# A nanobody against a DUF3850 domain, one replacement at a time

A loop tyrosine was the most distinctive residue of the binding site on this target, a DUF3850 domain-containing protein from Micromonosporaceae. The binder was a nanobody (VHH). All structures were predicted by computer, and each outcome was calculated from the modelled interface rather than measured.

Target sequence: MATFEIGDVIEVDDRDYRYGTGPLILRVTRIGQRQRAADGEWLDLEGLELRPDGTQIRQQPRPVSVRLGGVRLRPGGPHYRP

Starting nanobody: EVQLVESGGGLVQPGGSLRLSCAASGFTISTYDRAWYRQAPGKGRELVAGILKLGYTSYADSVKGRFTISRDNAKNTLYLQMNSLRPEDTAVYYCAADVYNPRVGELEEHWGQGTLVTVSS

Numbering ran sequentially along each chain, without an antibody scheme. In the starting model, target Tyr19 lay against binder Asp33, Ala35, Leu47 and Leu52. The binder's CDR2 loop also met target Asp44, Arg62 and Pro63, while CDR3 reached target Arg18 and the stretch from Gln35 to Ala37. Each round made one replacement in the reference, meaning the best design so far, and was judged against it.

## Round 1: p.Tyr59Arg

With p.Tyr59Arg in CDR2, predicted binding was essentially unchanged. Both side chains only grazed target Thr21, suggesting that little depended on this position. A hydrogen bond from binder Ser58 to the backbone of target Tyr19 disappeared at no evident cost. The starting design remained the reference.

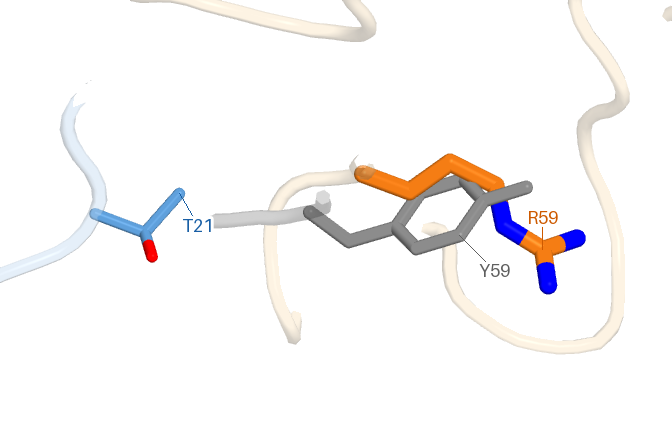
The p.Tyr59Arg site, with the old side chain in gray, the new one in orange and target Thr21 in blue. These views use one predicted model apiece and draw its polar contacts as dashes; the text follows the consensus of the predictions, so the two can differ.

## Round 2: p.Asp98Val

The CDR3 replacement p.Asp98Val brought a large predicted gain and was carried forward. Aspartate had lain against target Arg18 and formed a salt bridge with it; valine kept only the packing. Binder Tyr100 also gained contact with target Gln35, while the Ser58 hydrogen bond was lost. A partly buried carboxylate must shed water, and this salt bridge may not have repaid that cost.

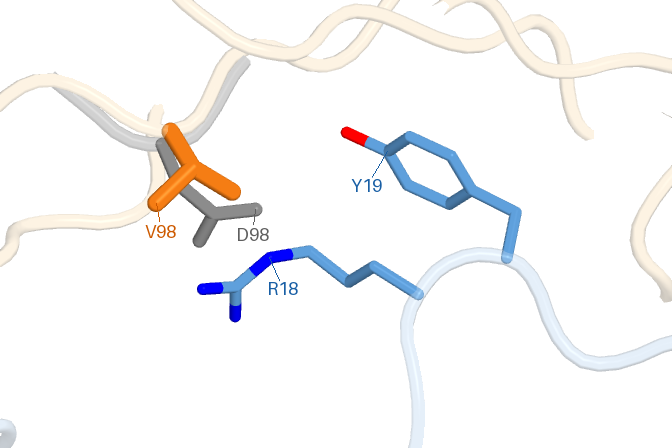
The p.Asp98Val site with target Arg18 and Tyr19.

## Round 3: p.Leu107Tyr

Further along CDR3, p.Leu107Tyr was expected to hurt and was set aside. Like leucine, tyrosine rested against target Gln35 and made a backbone-to-backbone hydrogen bond with target Arg36. However, binder Tyr100 lost its packing with Gln35, perhaps because the larger ring disturbed the local fit.

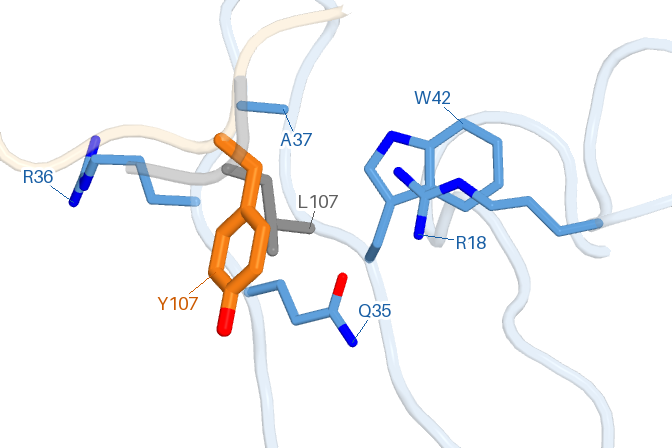
The p.Leu107Tyr site among target Arg18, Gln35, Arg36, Ala37 and Trp42.

## Round 4: p.Ala35Leu

A large predicted loss followed p.Ala35Leu in CDR1, so alanine stayed. Its methyl group had sat against target Tyr19, whereas the leucine variant could not be placed reliably on the target. There was probably too little room beside the ring for three more carbons.

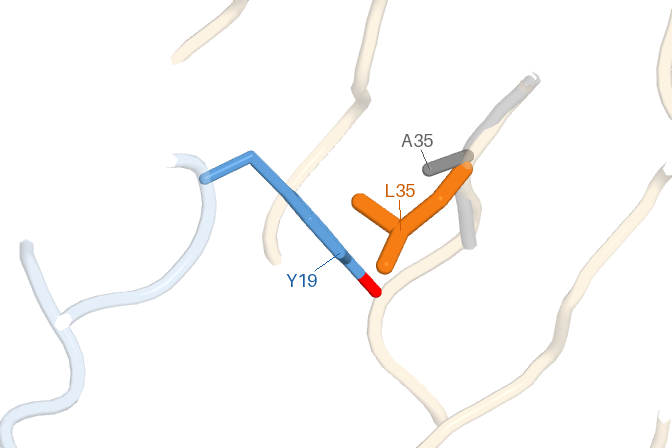
The p.Ala35Leu variant laid onto the reference pose, with target Tyr19.

## Round 5: p.Ser58Val

The CDR2 replacement p.Ser58Val made no appreciable difference to predicted binding and was not kept. Serine had only brushed target Tyr19 and Thr21, while valine packed against Tyr19. That may have been offset by lost packing between binder Leu52 and target Arg18, and between binder Tyr100 and target Gln35.

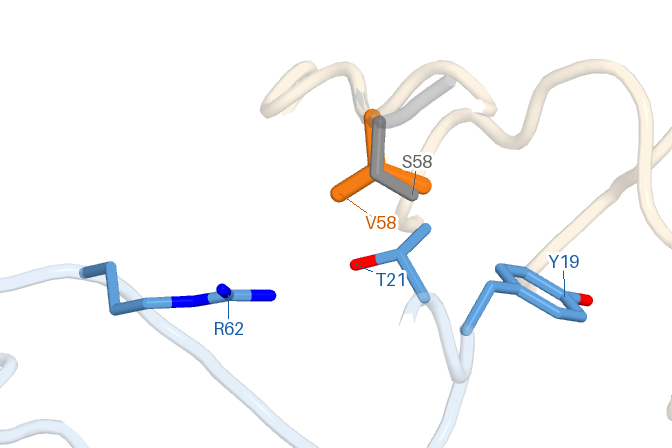
The p.Ser58Val site with target Tyr19, Thr21 and Arg62.

## Round 6: p.Leu52Trp

Also in CDR2, p.Leu52Trp was predicted to impair binding severely, and the reference stood. Leucine had spanned target Arg18, Tyr19 and Pro63; tryptophan lay instead along the target strand at Pro63, Val64 and Ser65. Although binder Tyr37 picked up contact with Tyr19, binder Asp33 lost a salt bridge to Arg18, and binder Arg34 lost its backbone hydrogen bond to Tyr19. The bulky indole appeared to loosen CDR1's hold on the target loop.

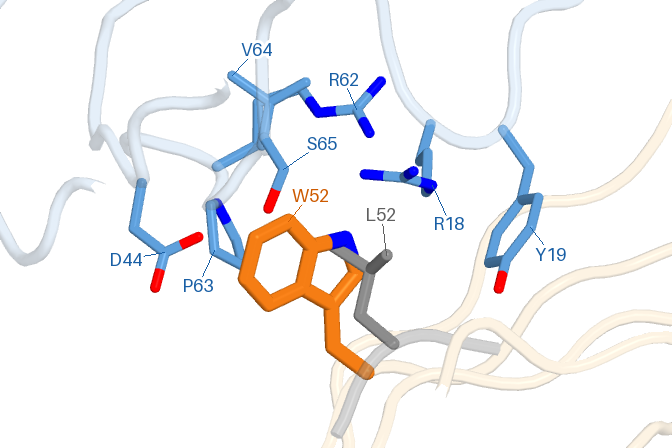
The p.Leu52Trp site with target Arg18, Tyr19, Asp44 and Arg62 through Ser65.

## Round 7: p.Val104Leu

Predicted binding held steady with p.Val104Leu in CDR3, and valine was retained. Its backbone had formed a hydrogen bond to target Arg36, whereas leucine made no consistent contact. That bond presumably contributed little.

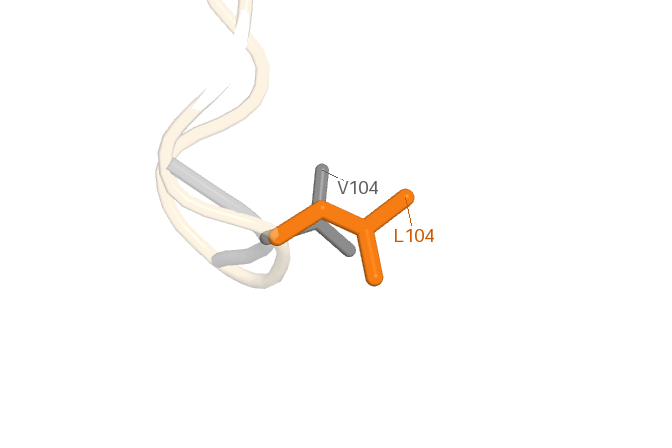
The p.Val104Leu site, with no target residue near enough to be drawn.

## Round 8: p.Gly50Leu

The replacement p.Gly50Leu in CDR2 was expected to hurt greatly and was dropped. Glycine had made only glancing contact with target Tyr19, and leucine yielded no trustworthy model of the complex. Glycine's value may have lain in the space it left for the ring.

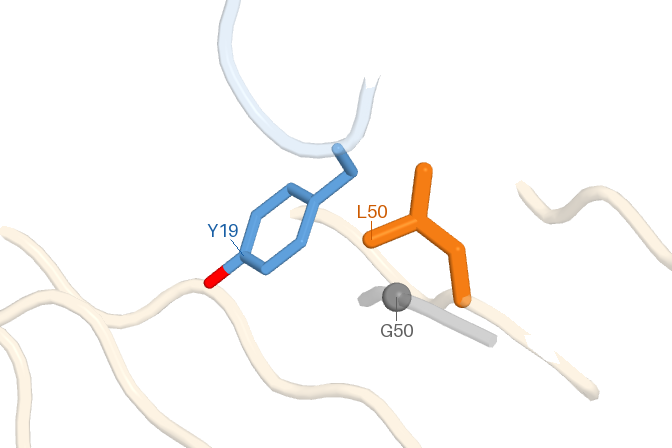
The p.Gly50Leu site beside target Tyr19.

## Round 9: p.Arg34Ser

Predicted binding was improved by p.Arg34Ser in CDR1, which joined Val98 in the reference. Both residues made the same backbone hydrogen bond to target Tyr19, so the contacts did not explain the gain. Removing a positive charge may have suited this arginine-rich site.

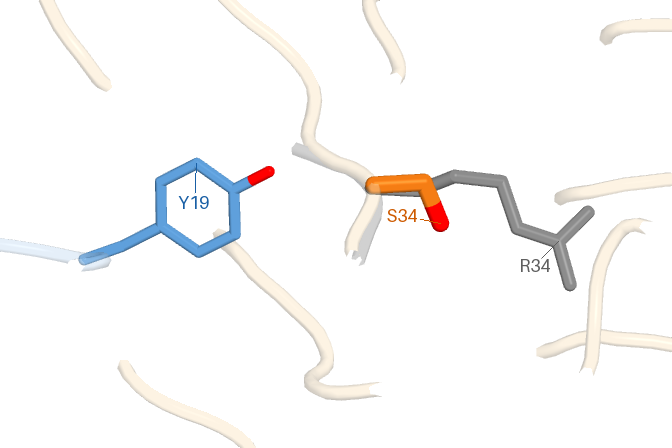
The p.Arg34Ser site with target Tyr19.

## Round 10: p.Leu54Glu

In CDR2, p.Leu54Glu gave a predicted gain and entered the reference. Glutamate preserved leucine's packing against target Pro63, but brought a negative charge near target Asp44, normally an unfavorable pairing. Elsewhere, binder Asp33 gained packing against target Arg18. That contact may have outweighed the repulsion, though the cause remained uncertain.

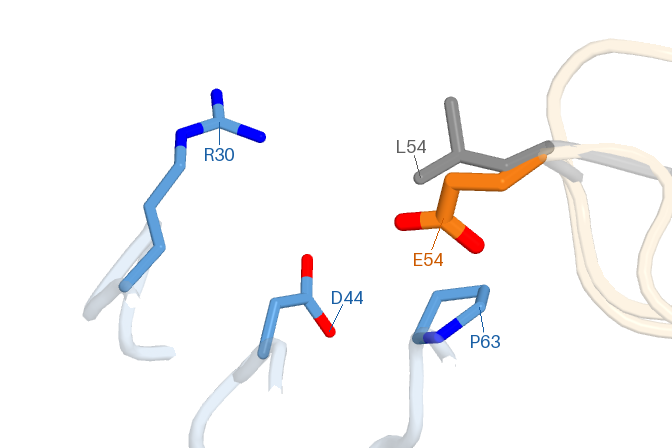
The p.Leu54Glu site with target Arg30, Asp44 and Pro63.

## Round 11: p.Ser34Glu

The CDR1 replacement p.Ser34Glu was predicted to be roughly neutral, so serine stayed. The backbone hydrogen bond to target Tyr19 persisted, although binder Asp33 no longer packed against target Arg18. Since a fairly long side chain was tolerated, size alone seemed unlikely to have been arginine's drawback at position 34.

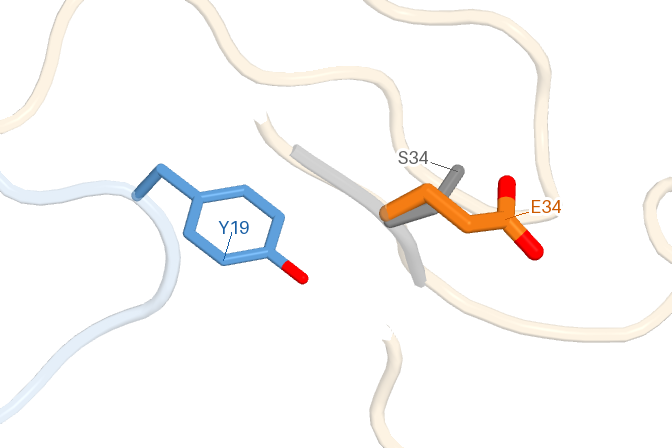
The p.Ser34Glu site with target Tyr19.

## Round 12: p.Ala35Lys

With p.Ala35Lys in CDR1, predicted binding was sharply reduced, and the reference was kept. Alanine had fitted against target Tyr19, but no dependable binding arrangement emerged for lysine. Burying a charge could have been costly, yet uncharged leucine had fared similarly, pointing to bulk as the shared problem.

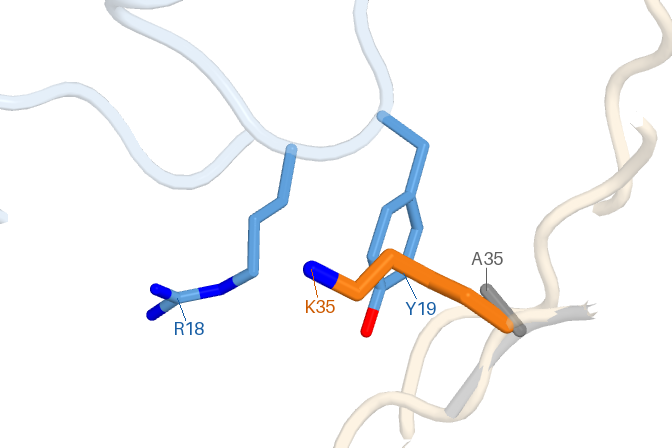
The p.Ala35Lys variant laid onto the reference pose, with target Arg18 and Tyr19.

## Round 13: p.Tyr100Phe

In CDR3, p.Tyr100Phe was expected neither to help nor to hurt, and was not adopted. Either ring merely skimmed target Gln35, so the tyrosine hydroxyl apparently added little.

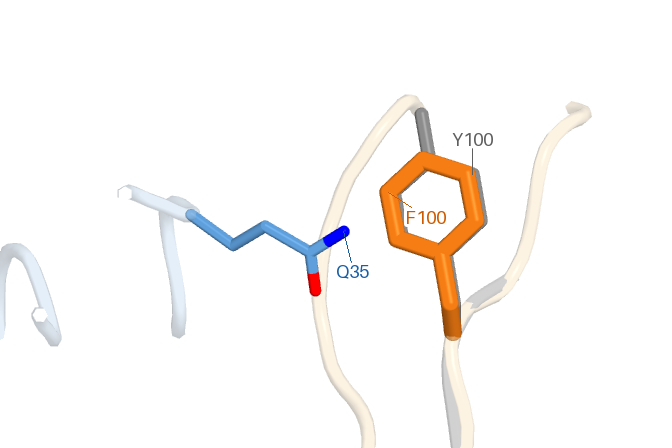
The p.Tyr100Phe site with target Gln35.

## Round 14: p.Leu107Val

The CDR3 replacement p.Leu107Val produced a large predicted loss, leaving leucine in place. Leucine had supplied packing against target Gln35 and a backbone pairing with target Arg36; with valine, the binder's placement became uncertain. Valine is shorter and branches closer to the backbone, which may have compromised both contacts. Together with the tyrosine result, this suggested a preference for leucine's size and shape.

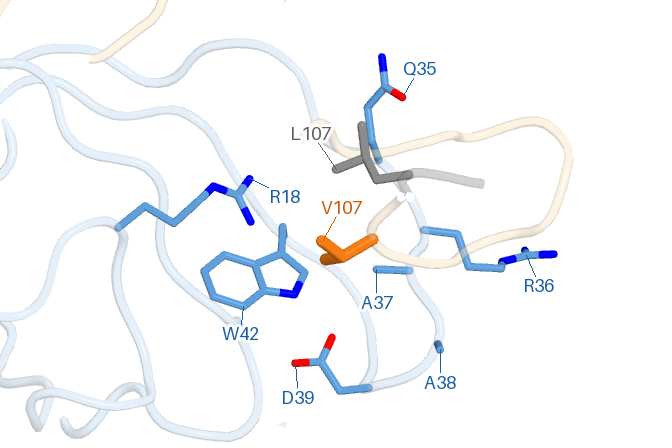
The p.Leu107Val variant laid onto the reference pose, with target Arg18, Gln35 through Asp39, and Trp42.

## Round 15: p.Asp33Trp

In CDR1, p.Asp33Trp was predicted to impair binding greatly and was discarded. Aspartate had nestled against target Arg18 and Tyr19, with a salt bridge to the former and a backbone hydrogen bond to the latter. The tryptophan variant could not be positioned with confidence. Lost charge, added bulk or both could have been responsible.

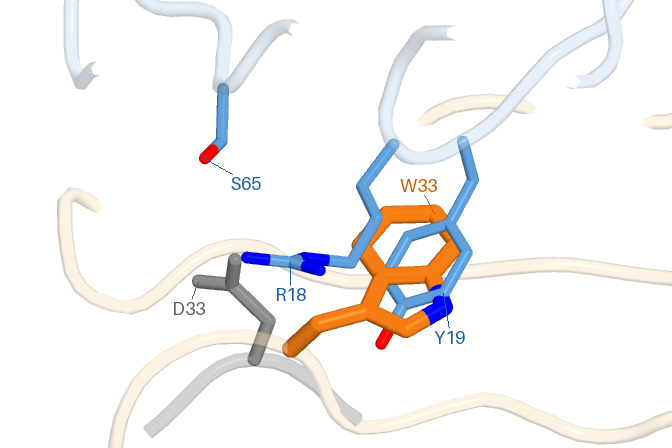
The p.Asp33Trp variant laid onto the reference pose, with target Arg18, Tyr19 and Ser65.

## Round 16: p.Ser34Ala

Predicted binding was about the same after p.Ser34Ala in CDR1, and serine remained. Alanine kept the backbone hydrogen bond to target Tyr19, while binder Glu106 lost its packing against target Ala37. With serine, glutamate and alanine roughly equivalent, the earlier gain most plausibly came from removing arginine.

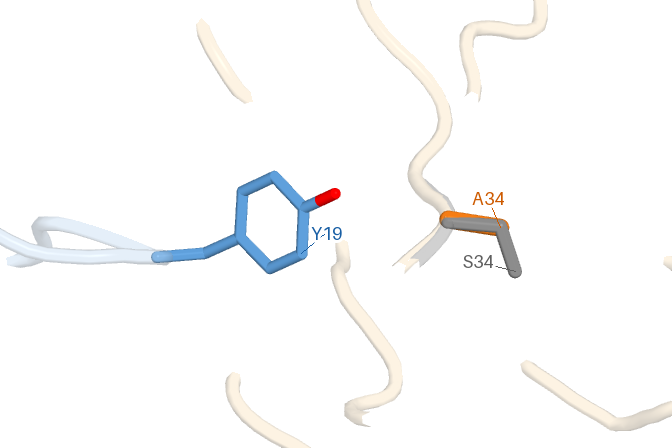
The p.Ser34Ala site with target Tyr19.

## Round 17: p.Glu106Val

No clear gain or loss was predicted for p.Glu106Val in CDR3, which was not carried forward. Glutamate had leaned against target Arg36 and Ala37, and valine reached only Arg36. Neither the negative charge nor the Ala37 contact appeared essential.

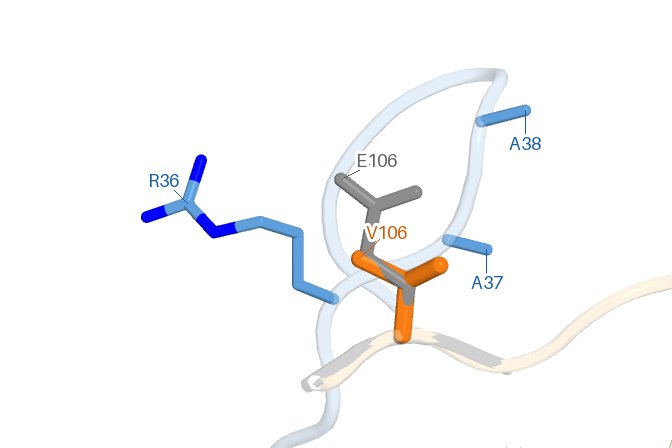
The p.Glu106Val site with target Arg36, Ala37 and Ala38.

## The resulting design: p.Arg34Ser + p.Leu54Glu + p.Asp98Val

The best design overall carried p.Arg34Ser + p.Leu54Glu + p.Asp98Val. It showed a large predicted gain over the start, and its interface was modelled with confidence.

Final nanobody: EVQLVESGGGLVQPGGSLRLSCAASGFTISTYDSAWYRQAPGKGRELVAGILKEGYTSYADSVKGRFTISRDNAKNTLYLQMNSLRPEDTAVYYCAAVVYNPRVGELEEHWGQGTLVTVSS

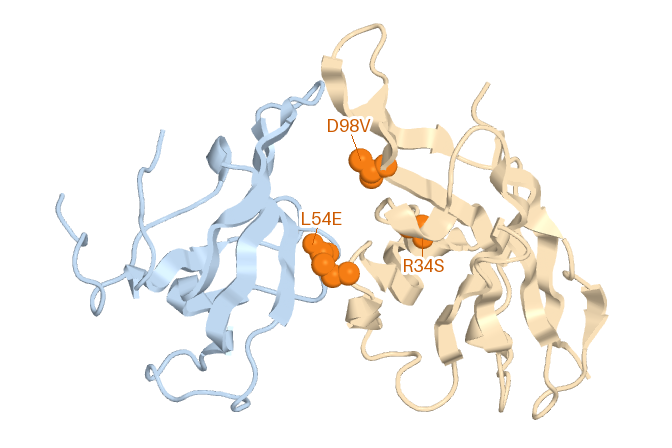
The whole final complex, with the target in pale blue, the binder in pale orange and the side chains that differ from the start as orange spheres.

## What this target wanted from a binder

The predictions favored a close fit around target Arg18 and Tyr19. On the binder, that meant small residues at Ala35 and Gly50, a medium aliphatic side chain at Leu52 and a compact acid at Asp33, with framework Leu47 also lining the site. Every bulkier replacement tried at 33, 35, 50 or 52 brought a large predicted loss. At binder position 98, nonpolar valine was much preferred to aspartate, despite the lost salt bridge. Position 34 acted through its backbone and accepted serine, alanine or glutamate, with arginine the residue to avoid.

Along the target's strands, the models favored leucine at binder position 107, against target Gln35 and Arg36, over both tyrosine and valine. They preferred glutamate to leucine at binder position 54, beside target Pro63. Binder Lys53 formed a salt bridge with target Asp44, and binder Tyr56 covered target Arg62 and Pro63, though neither was varied. Binder positions 58, 59, 100, 104 and 106 each tolerated the one replacement tried, making them likelier places for variation than the tightly fitted positions around the target's tyrosine.